# Mutating a nanobody against a bacterial ferredoxin

The target was a ferredoxin from a bacterium of the candidate phyla.

Target sequence: MDKKIKKIKINEDICIGCGACGITAPEAFGYDNERAKATVKEGAEDTDNEKIKEAVRRCPVQAISIEE

Starting nanobody, numbered sequentially along the chain: QVQLVESGGGSVQAGGSLRLSCAASGNTSGIFWMGWFRQGPGKEREGVASIMIIYGNTYYTDSVKGRFTISQDNAKNTIYLQMNSLKPEDTAMYFCAGLVLYDDHDYDDYYDFYWGRGTQVTVSS

Backbone model:
């Protein structure tokens, strides 16, 4: 088993607002319509870690980072 | 399934303008987001501007705000990037990207990214 995610961050300066991460991992990522940016939900690290890692891999600008 | 073709690149002097186009073809009905990325010499690819096709929301990276404008012509499945007041640091290969949402019950993918081949923009001082 891979290590458990301890921390998730979104670099808002890089995030392009595509919403893909919230489609991939809806329990972990939300969306702020006013700022047009992805957000990390409270308790996201305790949700499906495989979906979170998939969202990280698929982000086209690598705006999401995790610590394991 | 989806092809993206960029055009409009070229060489200009600093302060000049260019307009890039990206035409989408193929199975385009699921496109919900399109955007422009660029990769300059010795740099990683970065997002430049994007648009949520359904909602019209736009994004711009800070270094291009006020100079670049993204727009869409949904009848032609095309987005544009109007680039004004160009600077040498805008020199890069510019790529079009699109996100296509699938109504898929299989868990394969709820979306795919599609990329164009790029168009070169060179800004000389």
């Amino acid at each position: 088993m891979d290590k458990k995610i301890k921390k998730i961050k979104i670099n808002e300066d890089i995030c392009i607002g595509c919403g893909a991460c919230g489609i991939t991992a809806p329990e972990a990522f939300g969306y702020d319509n006013e700022r047009a940016k992805a957000t990390v939900k409270e308790g996201a690290e305790d949700t499906d870690n495989e979906k979170i890692k998939e969202a990280v891999r698929r982000c086209p600008v690598q705006a999401i980072s995790i610590e394991e | 399934q989806v092809q993206l073709v960029e055009s409009g690149g070229g060489s200009v002097q600093a302060g000049g303008s260019l307009r890039l186009s990206c035409a989408a073809s193929g199975n385009t009905s699921g496109i919900f987001w399109m955007g422009w990325f660029r990769q300059g010499p010795g740099k990683e690819r970065e997002g430049v501007a994007s648009i949520m096709i359904i909602y019209g929301n736009t994004y711009y990276t800070d270094s291009v705000k006020g100079r670049f404008t993204i727009s869409q012509d949904n009848a032609k499945n095309t987005i544009y990037l109007q680039m004004n007041s160009l600077k040498p640091e805008d020199t890069a290969m510019y790529f079009c990207a699109g996100l296509v949402l699938y109504d898929d019950h299989d868990y394969d993918d709820y979306y795919d990214f599609y990329w164009g081949r790029g168009t070169q923009v060179t800004v000389s001082s």

Every structure, and every gain, loss or tie in binding, was computed rather than measured.

## Trial 1: W33M, M52T, Y59L, Y111D

Together, W33M, M52T, Y59L and Y111D were computed to be unfavorable, and the starting nanobody remained the baseline. W33 in CDR1 had rested on the target's I16 and C18. In CDR2, M52 had grazed target G17 and C18, while Y59 lay against C15, I16 and K37. Y111 in CDR3 had covered target A20, I23 and R58 and hydrogen-bonded to T24. The variant could not be placed reliably, perhaps because three aromatic contacts were removed at once.

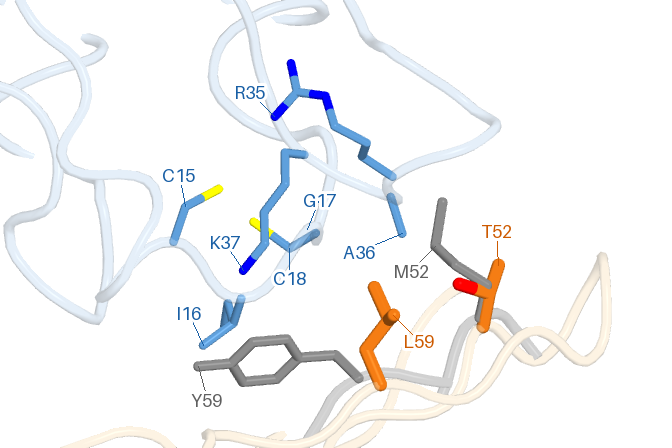
Y59L and M52T overlaid on the earlier pose near target I16, C18 and K37, with old side chains gray, new ones orange and target residues blue. Here and below, any dashes link polar atoms that lie close in one sampled model; the description keeps to bonds found in a majority of the models.

## Trial 2: F32H, Y59I, Y111D, D112S

With F32H, Y59I, Y111D and D112S, computed binding went down, so the set was dropped. The nanobody's F32 had leaned on target I23, and its D112 had formed a salt bridge with target R58. Histidine is more polar than phenylalanine, and serine has no charge to pair with arginine. No dependable pose emerged, however, and the loss could not be traced to one mutation.

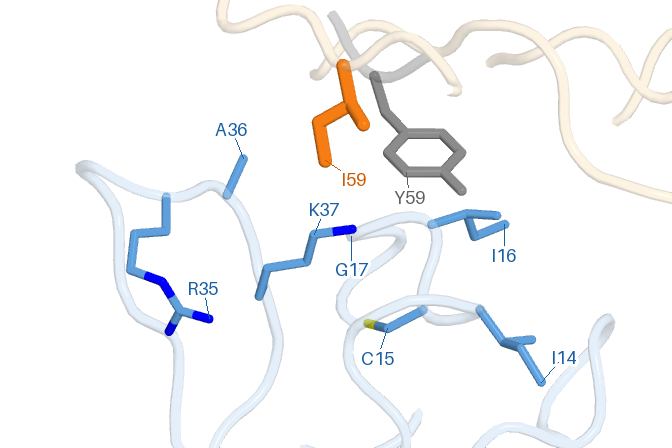
Y59I beside target C15, I16 and K37.

## Trial 3: W33I

W33I alone was inferior by the score and was not kept. Without the tryptophan against target I16 and C18, the binding mode became uncertain. Isoleucine is also hydrophobic, so the site probably needed something more specific, such as the broad indole ring or its hydrogen-bonding NH.

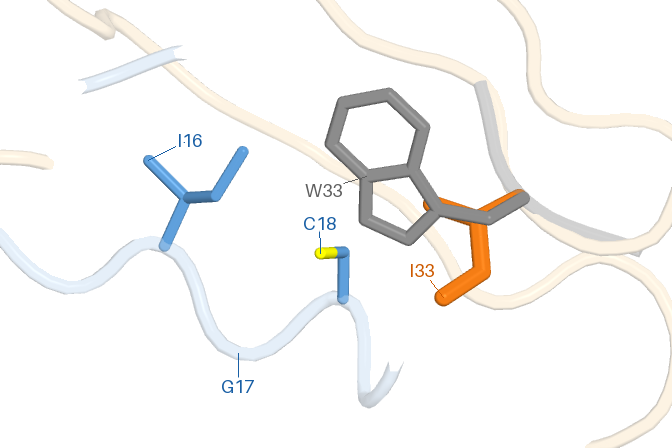
W33I superimposed on the earlier pose, by target I16, G17 and C18.

## Trial 4: M52R, Y59V

The predicted effect of M52R with Y59V was positive, and this variant became the baseline. Where methionine had only brushed the target, R52 lay against target Y31 and hydrogen-bonded to N33. Arginine suits such a spot, since it can rest along an aromatic ring while donating hydrogen bonds. V59 kept the contact with target I16, giving up C15 and K37 for A36.

Elsewhere, the nanobody's W33 gained a hydrogen bond to the backbone of target I16, S50 settled against that same residue, and F113 reached target C18. The smaller valine may have allowed a closer fit, but the two mutations were not tested separately.

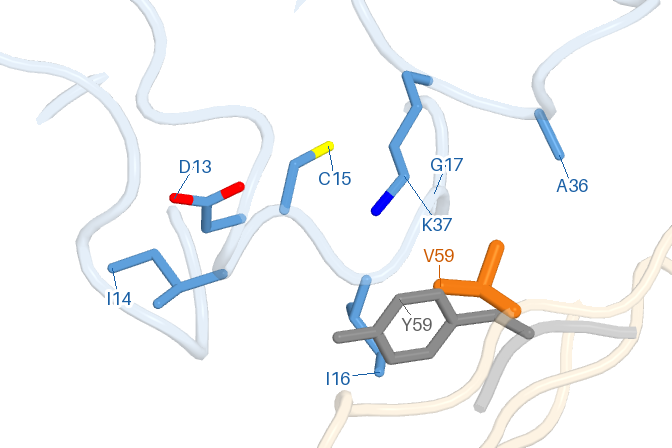
Y59V among target C15, I16, A36 and K37.

## Trial 5: D109P

Computed binding fell with the CDR3 mutation D109P, and the baseline stood. The aspartate had made a salt bridge with target R58, though it also sat near the like-charged E54. Proline lost both interactions and only skimmed target I23. The nanobody's S50, L99 and F113 also lost contacts with target I16, A20 and C18, respectively, suggesting that proline's restricted backbone disturbed the wider fit.

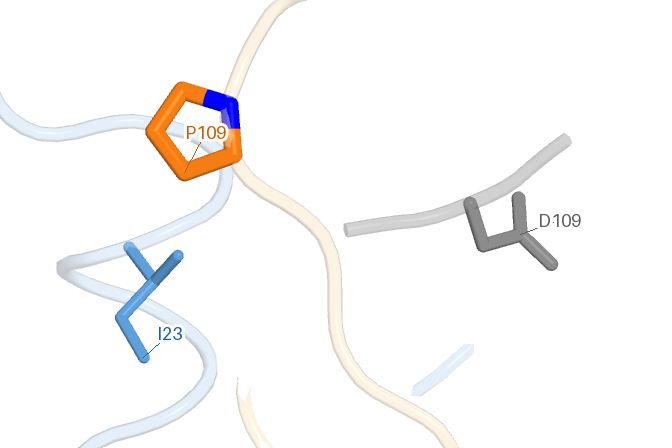
D109P near target I23, with the old nanobody overlaid on the new pose.

## Trial 6: L99D

L99D, also in CDR3, was computed to be strongly unfavorable and was discarded. The leucine had covered target C18 and A20, and with aspartate the model found no convincing complex. A carboxylate on this nonpolar patch would probably shed water without finding a compensating partner.

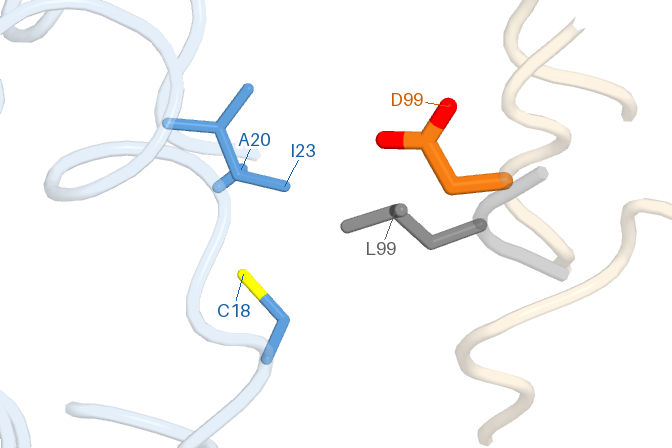
L99D facing target C18, A20 and I23.

## Trial 7: F32I, V59Y, D109P, Y111D

The combination of F32I, V59Y, D109P and Y111D was inferior to the baseline by the score and was set aside. Position 32 merely traded a faint contact with target C18 for one with I23. Y59 touched target A36 but not I16, and neither P109 nor D111 stayed in touch with the target. The nanobody also lost W33's hydrogen bond to target I16, S50's packing there, and framework F37's contact with target P60. The fit seemed to loosen on several sides.

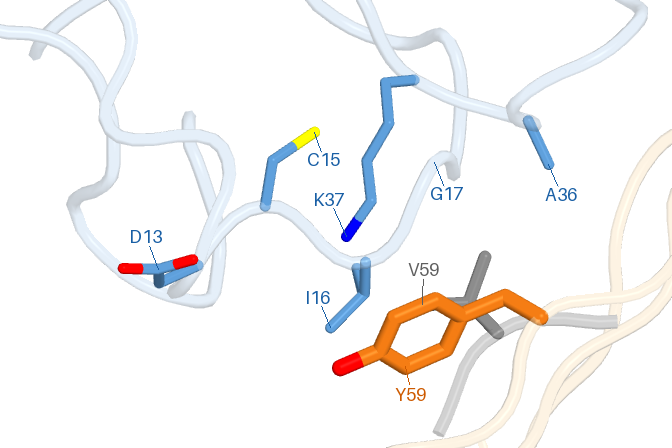
V59Y near target I16, A36 and K37.

## Trial 8: V59T

For V59T, the predicted effect was negative, so valine stayed. V59 had nestled against target I16 and A36, whereas the threonine variant had no trustworthy pose. Threonine has nearly the same shape, with a hydroxyl replacing one methyl group, which suggested that this close contact favored a nonpolar surface.

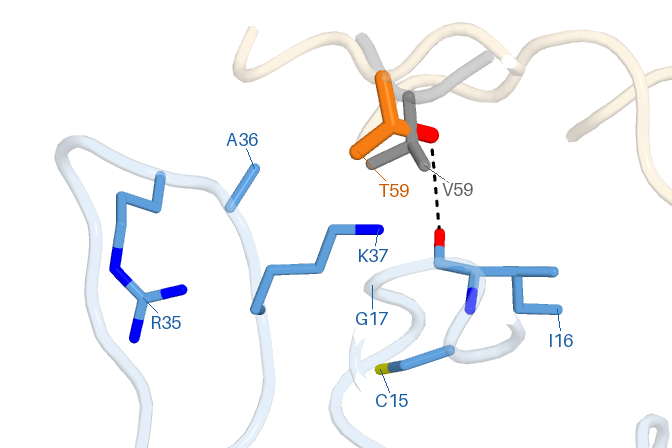
V59T next to target I16 and A36.

## Trial 9: R52M, I54F, D109P, Y111T

After R52M, I54F, D109P and Y111T, computed binding went down sharply, leaving the baseline as it was. The set removed the arginine that met target Y31 and N33, along with two CDR3 side chains that met target R58. The nanobody's I54 had made no lasting contact. Weakening both loops may explain why the variant's placement was unresolved.

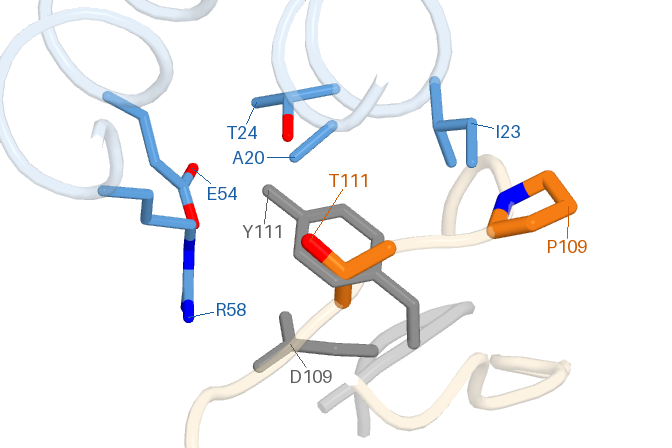
Y111T and D109P near target I23, T24, E54 and R58.

## Trial 10: F32I

On its own, F32I was computed to be favorable and entered the baseline. The phenylalanine had only grazed target C18, and isoleucine made no persistent contact, so the contacts did not explain the gain. The same mutation had been part of the unfavorable set in trial 7, showing how a group can mask one member's effect.

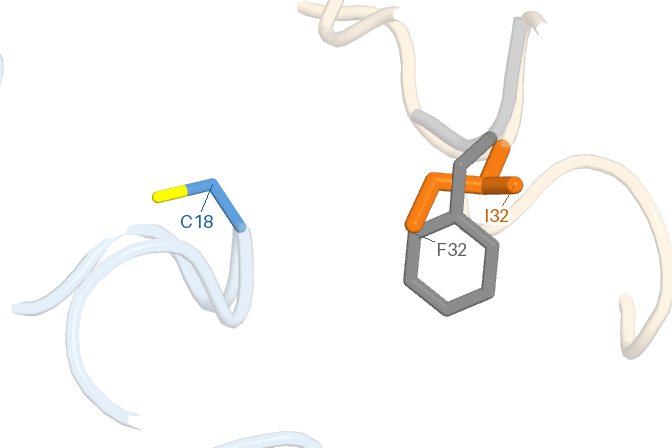
F32I in the vicinity of target C18.

## Trial 11: S50L, L99Q, Y110V, Y111I

The predicted effect of S50L, L99Q, Y110V and Y111I was strongly negative, and none was retained. S50 in CDR2 had hydrogen-bonded to the backbone of target I16, which a leucine side chain cannot do. Glutamine brought a polar group to the position facing target C18 and A20. In CDR3, Y110 had lightly touched target I23, while Y111 had spanned A20, I23, T24 and R58. With no reliable pose, the individual costs remained unknown.

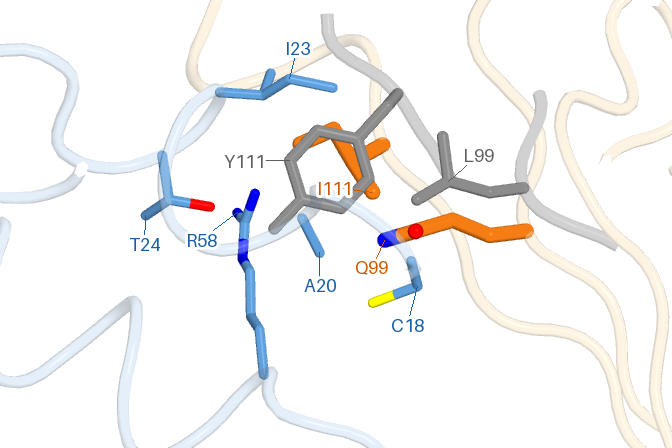
Y111I and L99Q by target C18, A20, I23, T24 and R58.

## Trial 12: G30N, I54R, H105Y, Y111S

The variant carrying G30N, I54R, H105Y and Y111S was superior by the score and became the baseline. Positions 30, 54 and 105, one in each CDR, had no consistent target contact before or after. S111 gave up the tyrosine's contacts with target A20 and T24, but still touched I23 and kept its backbone hydrogen bond to R58. The nanobody's D109 lost both its salt bridge with target R58 and its proximity to E54.

Relief of that repulsion may have helped, but the contacts offered no clear explanation, and no single mutation could be credited. The large ring at 111 was evidently dispensable in this setting.

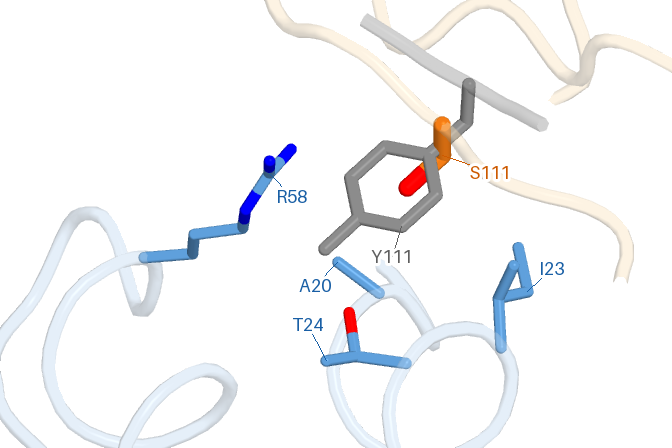
Y111S alongside target A20, I23, T24 and R58.

## Trial 13: Y107G

Y107G left computed binding essentially unchanged and was not adopted. Neither residue at this CDR3 position engaged the target, which probably explained why removing a whole aromatic side chain mattered so little.

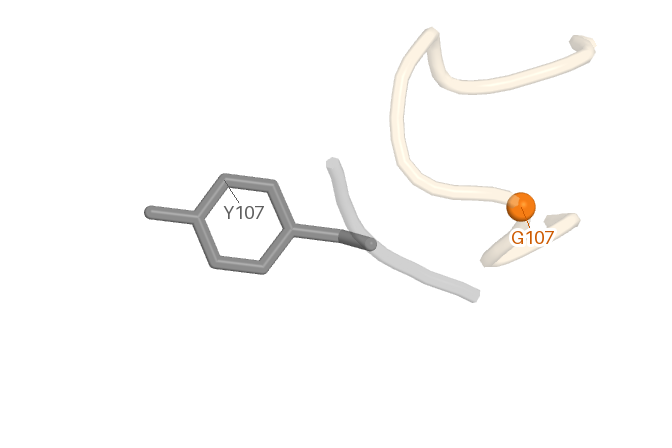
Y107G with the old nanobody overlaid on the new pose and no target residue close enough to draw.

## Trial 14: V59Y, D109P

Pairing V59Y with D109P was computed to be highly unfavorable, and the baseline held. Y59 touched target I16 but lost A36, while position 109 only brushed target I23 with either residue. The nanobody's F37 gained contact with target I16, but W33 lost its hydrogen bond to I16 and its contact with G17. That bond had appeared in trial 4 and vanished both times tyrosine returned, hinting that bulk at 59 interfered with it. Both reversions included D109P, though, so proline may have contributed.

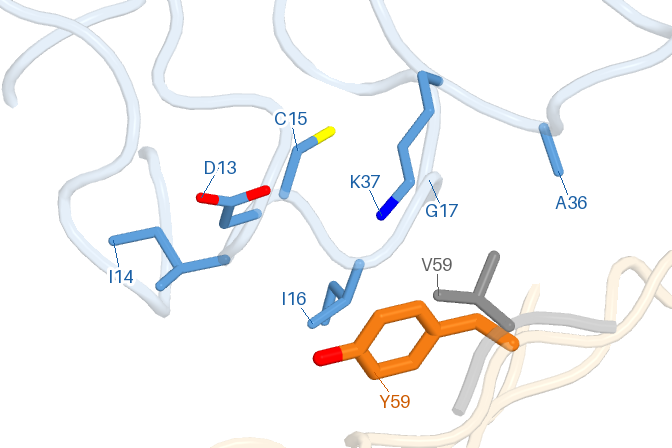
V59Y close to target I16, G17 and A36.

## Trial 15: T58I, D106Y

The predicted effect of T58I and D106Y was neutral, and neither was carried forward. In CDR2, position 58 lost a marginal contact with target A36, which the neighboring N57 picked up. Position 106 in CDR3 stayed clear of the target. Such a small exchange was consistent with the tie.

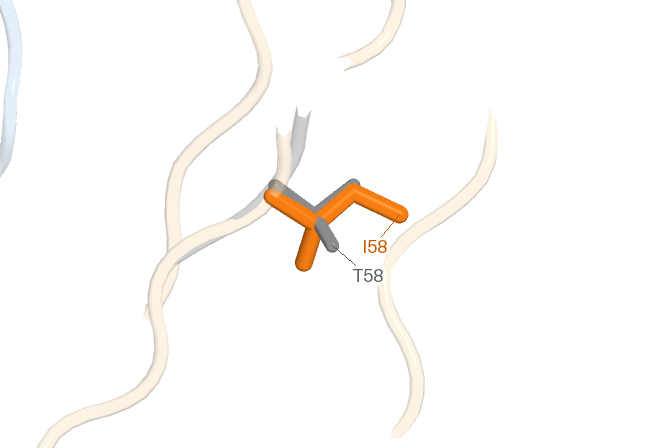
T58I, with no target residue near enough to be shown.

## Trial 16: W33M, N57Y, T58R, L99W

With W33M, N57Y, T58R and L99W, the nanobody was far inferior by the score, and the baseline was kept. Methionine could not reproduce W33's hydrogen bond to target I16. N57Y removed the amide at a position bonded to the backbone of target N33, whereas T58 had scarcely touched the target. Tryptophan at 99 may have been too bulky for target C18 and A20, although the uncertain pose left this unconfirmed.

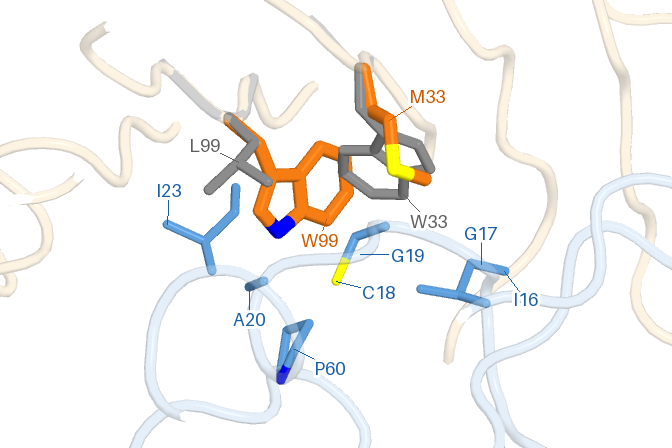
W33M and L99W overlaid on the earlier pose, by target I16, G17, C18 and A20.

## Trial 17: L99P, L101F

Computed binding dropped steeply with L99P and L101F, and both leucines were retained. These CDR3 residues had covered a nonpolar stretch of the target, L99 at C18 and A20 and L101 at I23. The replacements were also nonpolar, yet gave no credible complex, so side-chain shape or loop geometry probably mattered too.

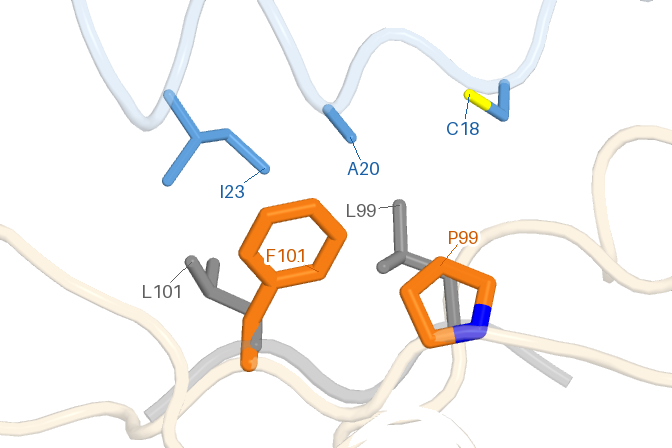
L99P and L101F superimposed on the earlier pose, near target C18, A20 and I23.

## Trial 18: R52V, V59F, Y110M, F113S

R52V, V59F, Y110M and F113S had a large negative predicted effect and were rejected. Valine lacked R52's reach and hydrogen bonding toward target Y31 and N33, and phenylalanine returned bulk to the site by target I16 and A36. Serine removed the CDR3 ring that had bridged target C18, A20 and P60, while Y110 had been peripheral. The variant could not be positioned with confidence, and any of the three larger changes might have been responsible.

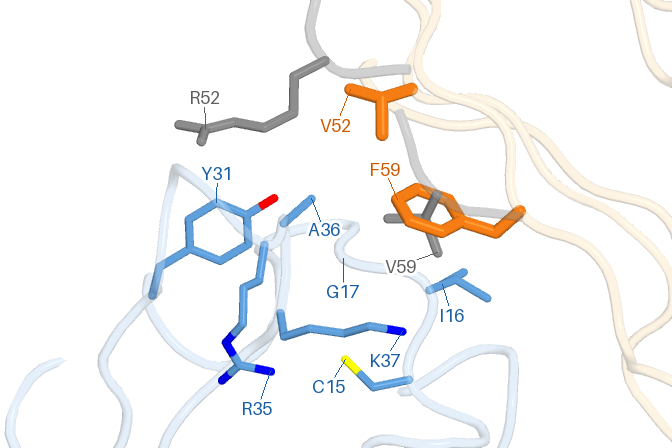
V59F and R52V near target I16, Y31 and A36.

## What the target wants from a binder

The best design came from trial 12 and carried G30N, F32I, M52R, I54R, Y59V, H105Y and Y111S. It was far superior to the start by the score, with a confidently predicted interface.

Final sequence: QVQLVESGGGSVQAGGSLRLSCAASGNTSNIIWMGWFRQGPGKEREGVASIRIRYGNTVYTDSVKGRFTISQDNAKNTIYLQMNSLKPEDTAMYFCAGLVLYDDYDYDDYSDFYWGRGTQVTVSS

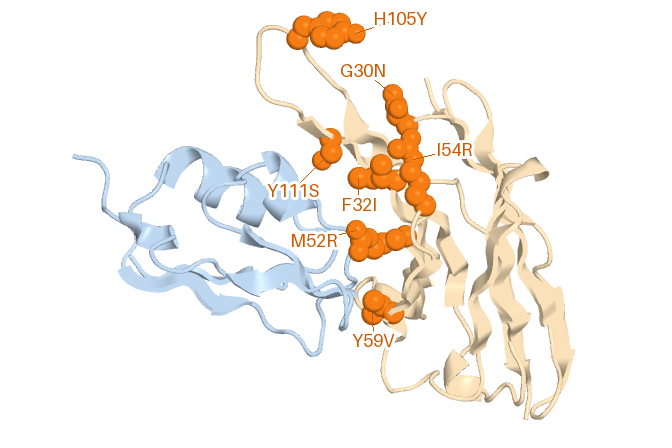
The whole final complex, with the target pale blue, the nanobody pale orange and side chains that differ from the start as orange spheres.

The predictions favored a nonpolar core fitted to the target's I16, C18, A20, I23 and P60. On the nanobody, that meant tryptophan at 33, a small nonpolar valine at 59, leucines at 99 and 101, and phenylalanine at 113. Framework F37 and W115 also rested on target P60, with F37 reaching V61. Single mutations supported W33, V59 and L99, while the case for the others rested on contacts or grouped changes.

Around this core, the modelled interface used well-placed polar groups. The nanobody's W33 and S50 hydrogen-bonded to the backbone of target I16, R52 and N57 engaged target N33, and D108 paired with target K51. At 111, serine sufficed in the final design to touch target I23 and keep the backbone bond to R58.

The predictions argued against replacing W33 with an aliphatic residue, putting charge at 99, adding a hydroxyl or probably a ring at 59, and introducing proline at 109. Positions 58, 106 and 107 tolerated the changes tried, and isoleucine was preferred to phenylalanine at 32 despite making no lasting contact.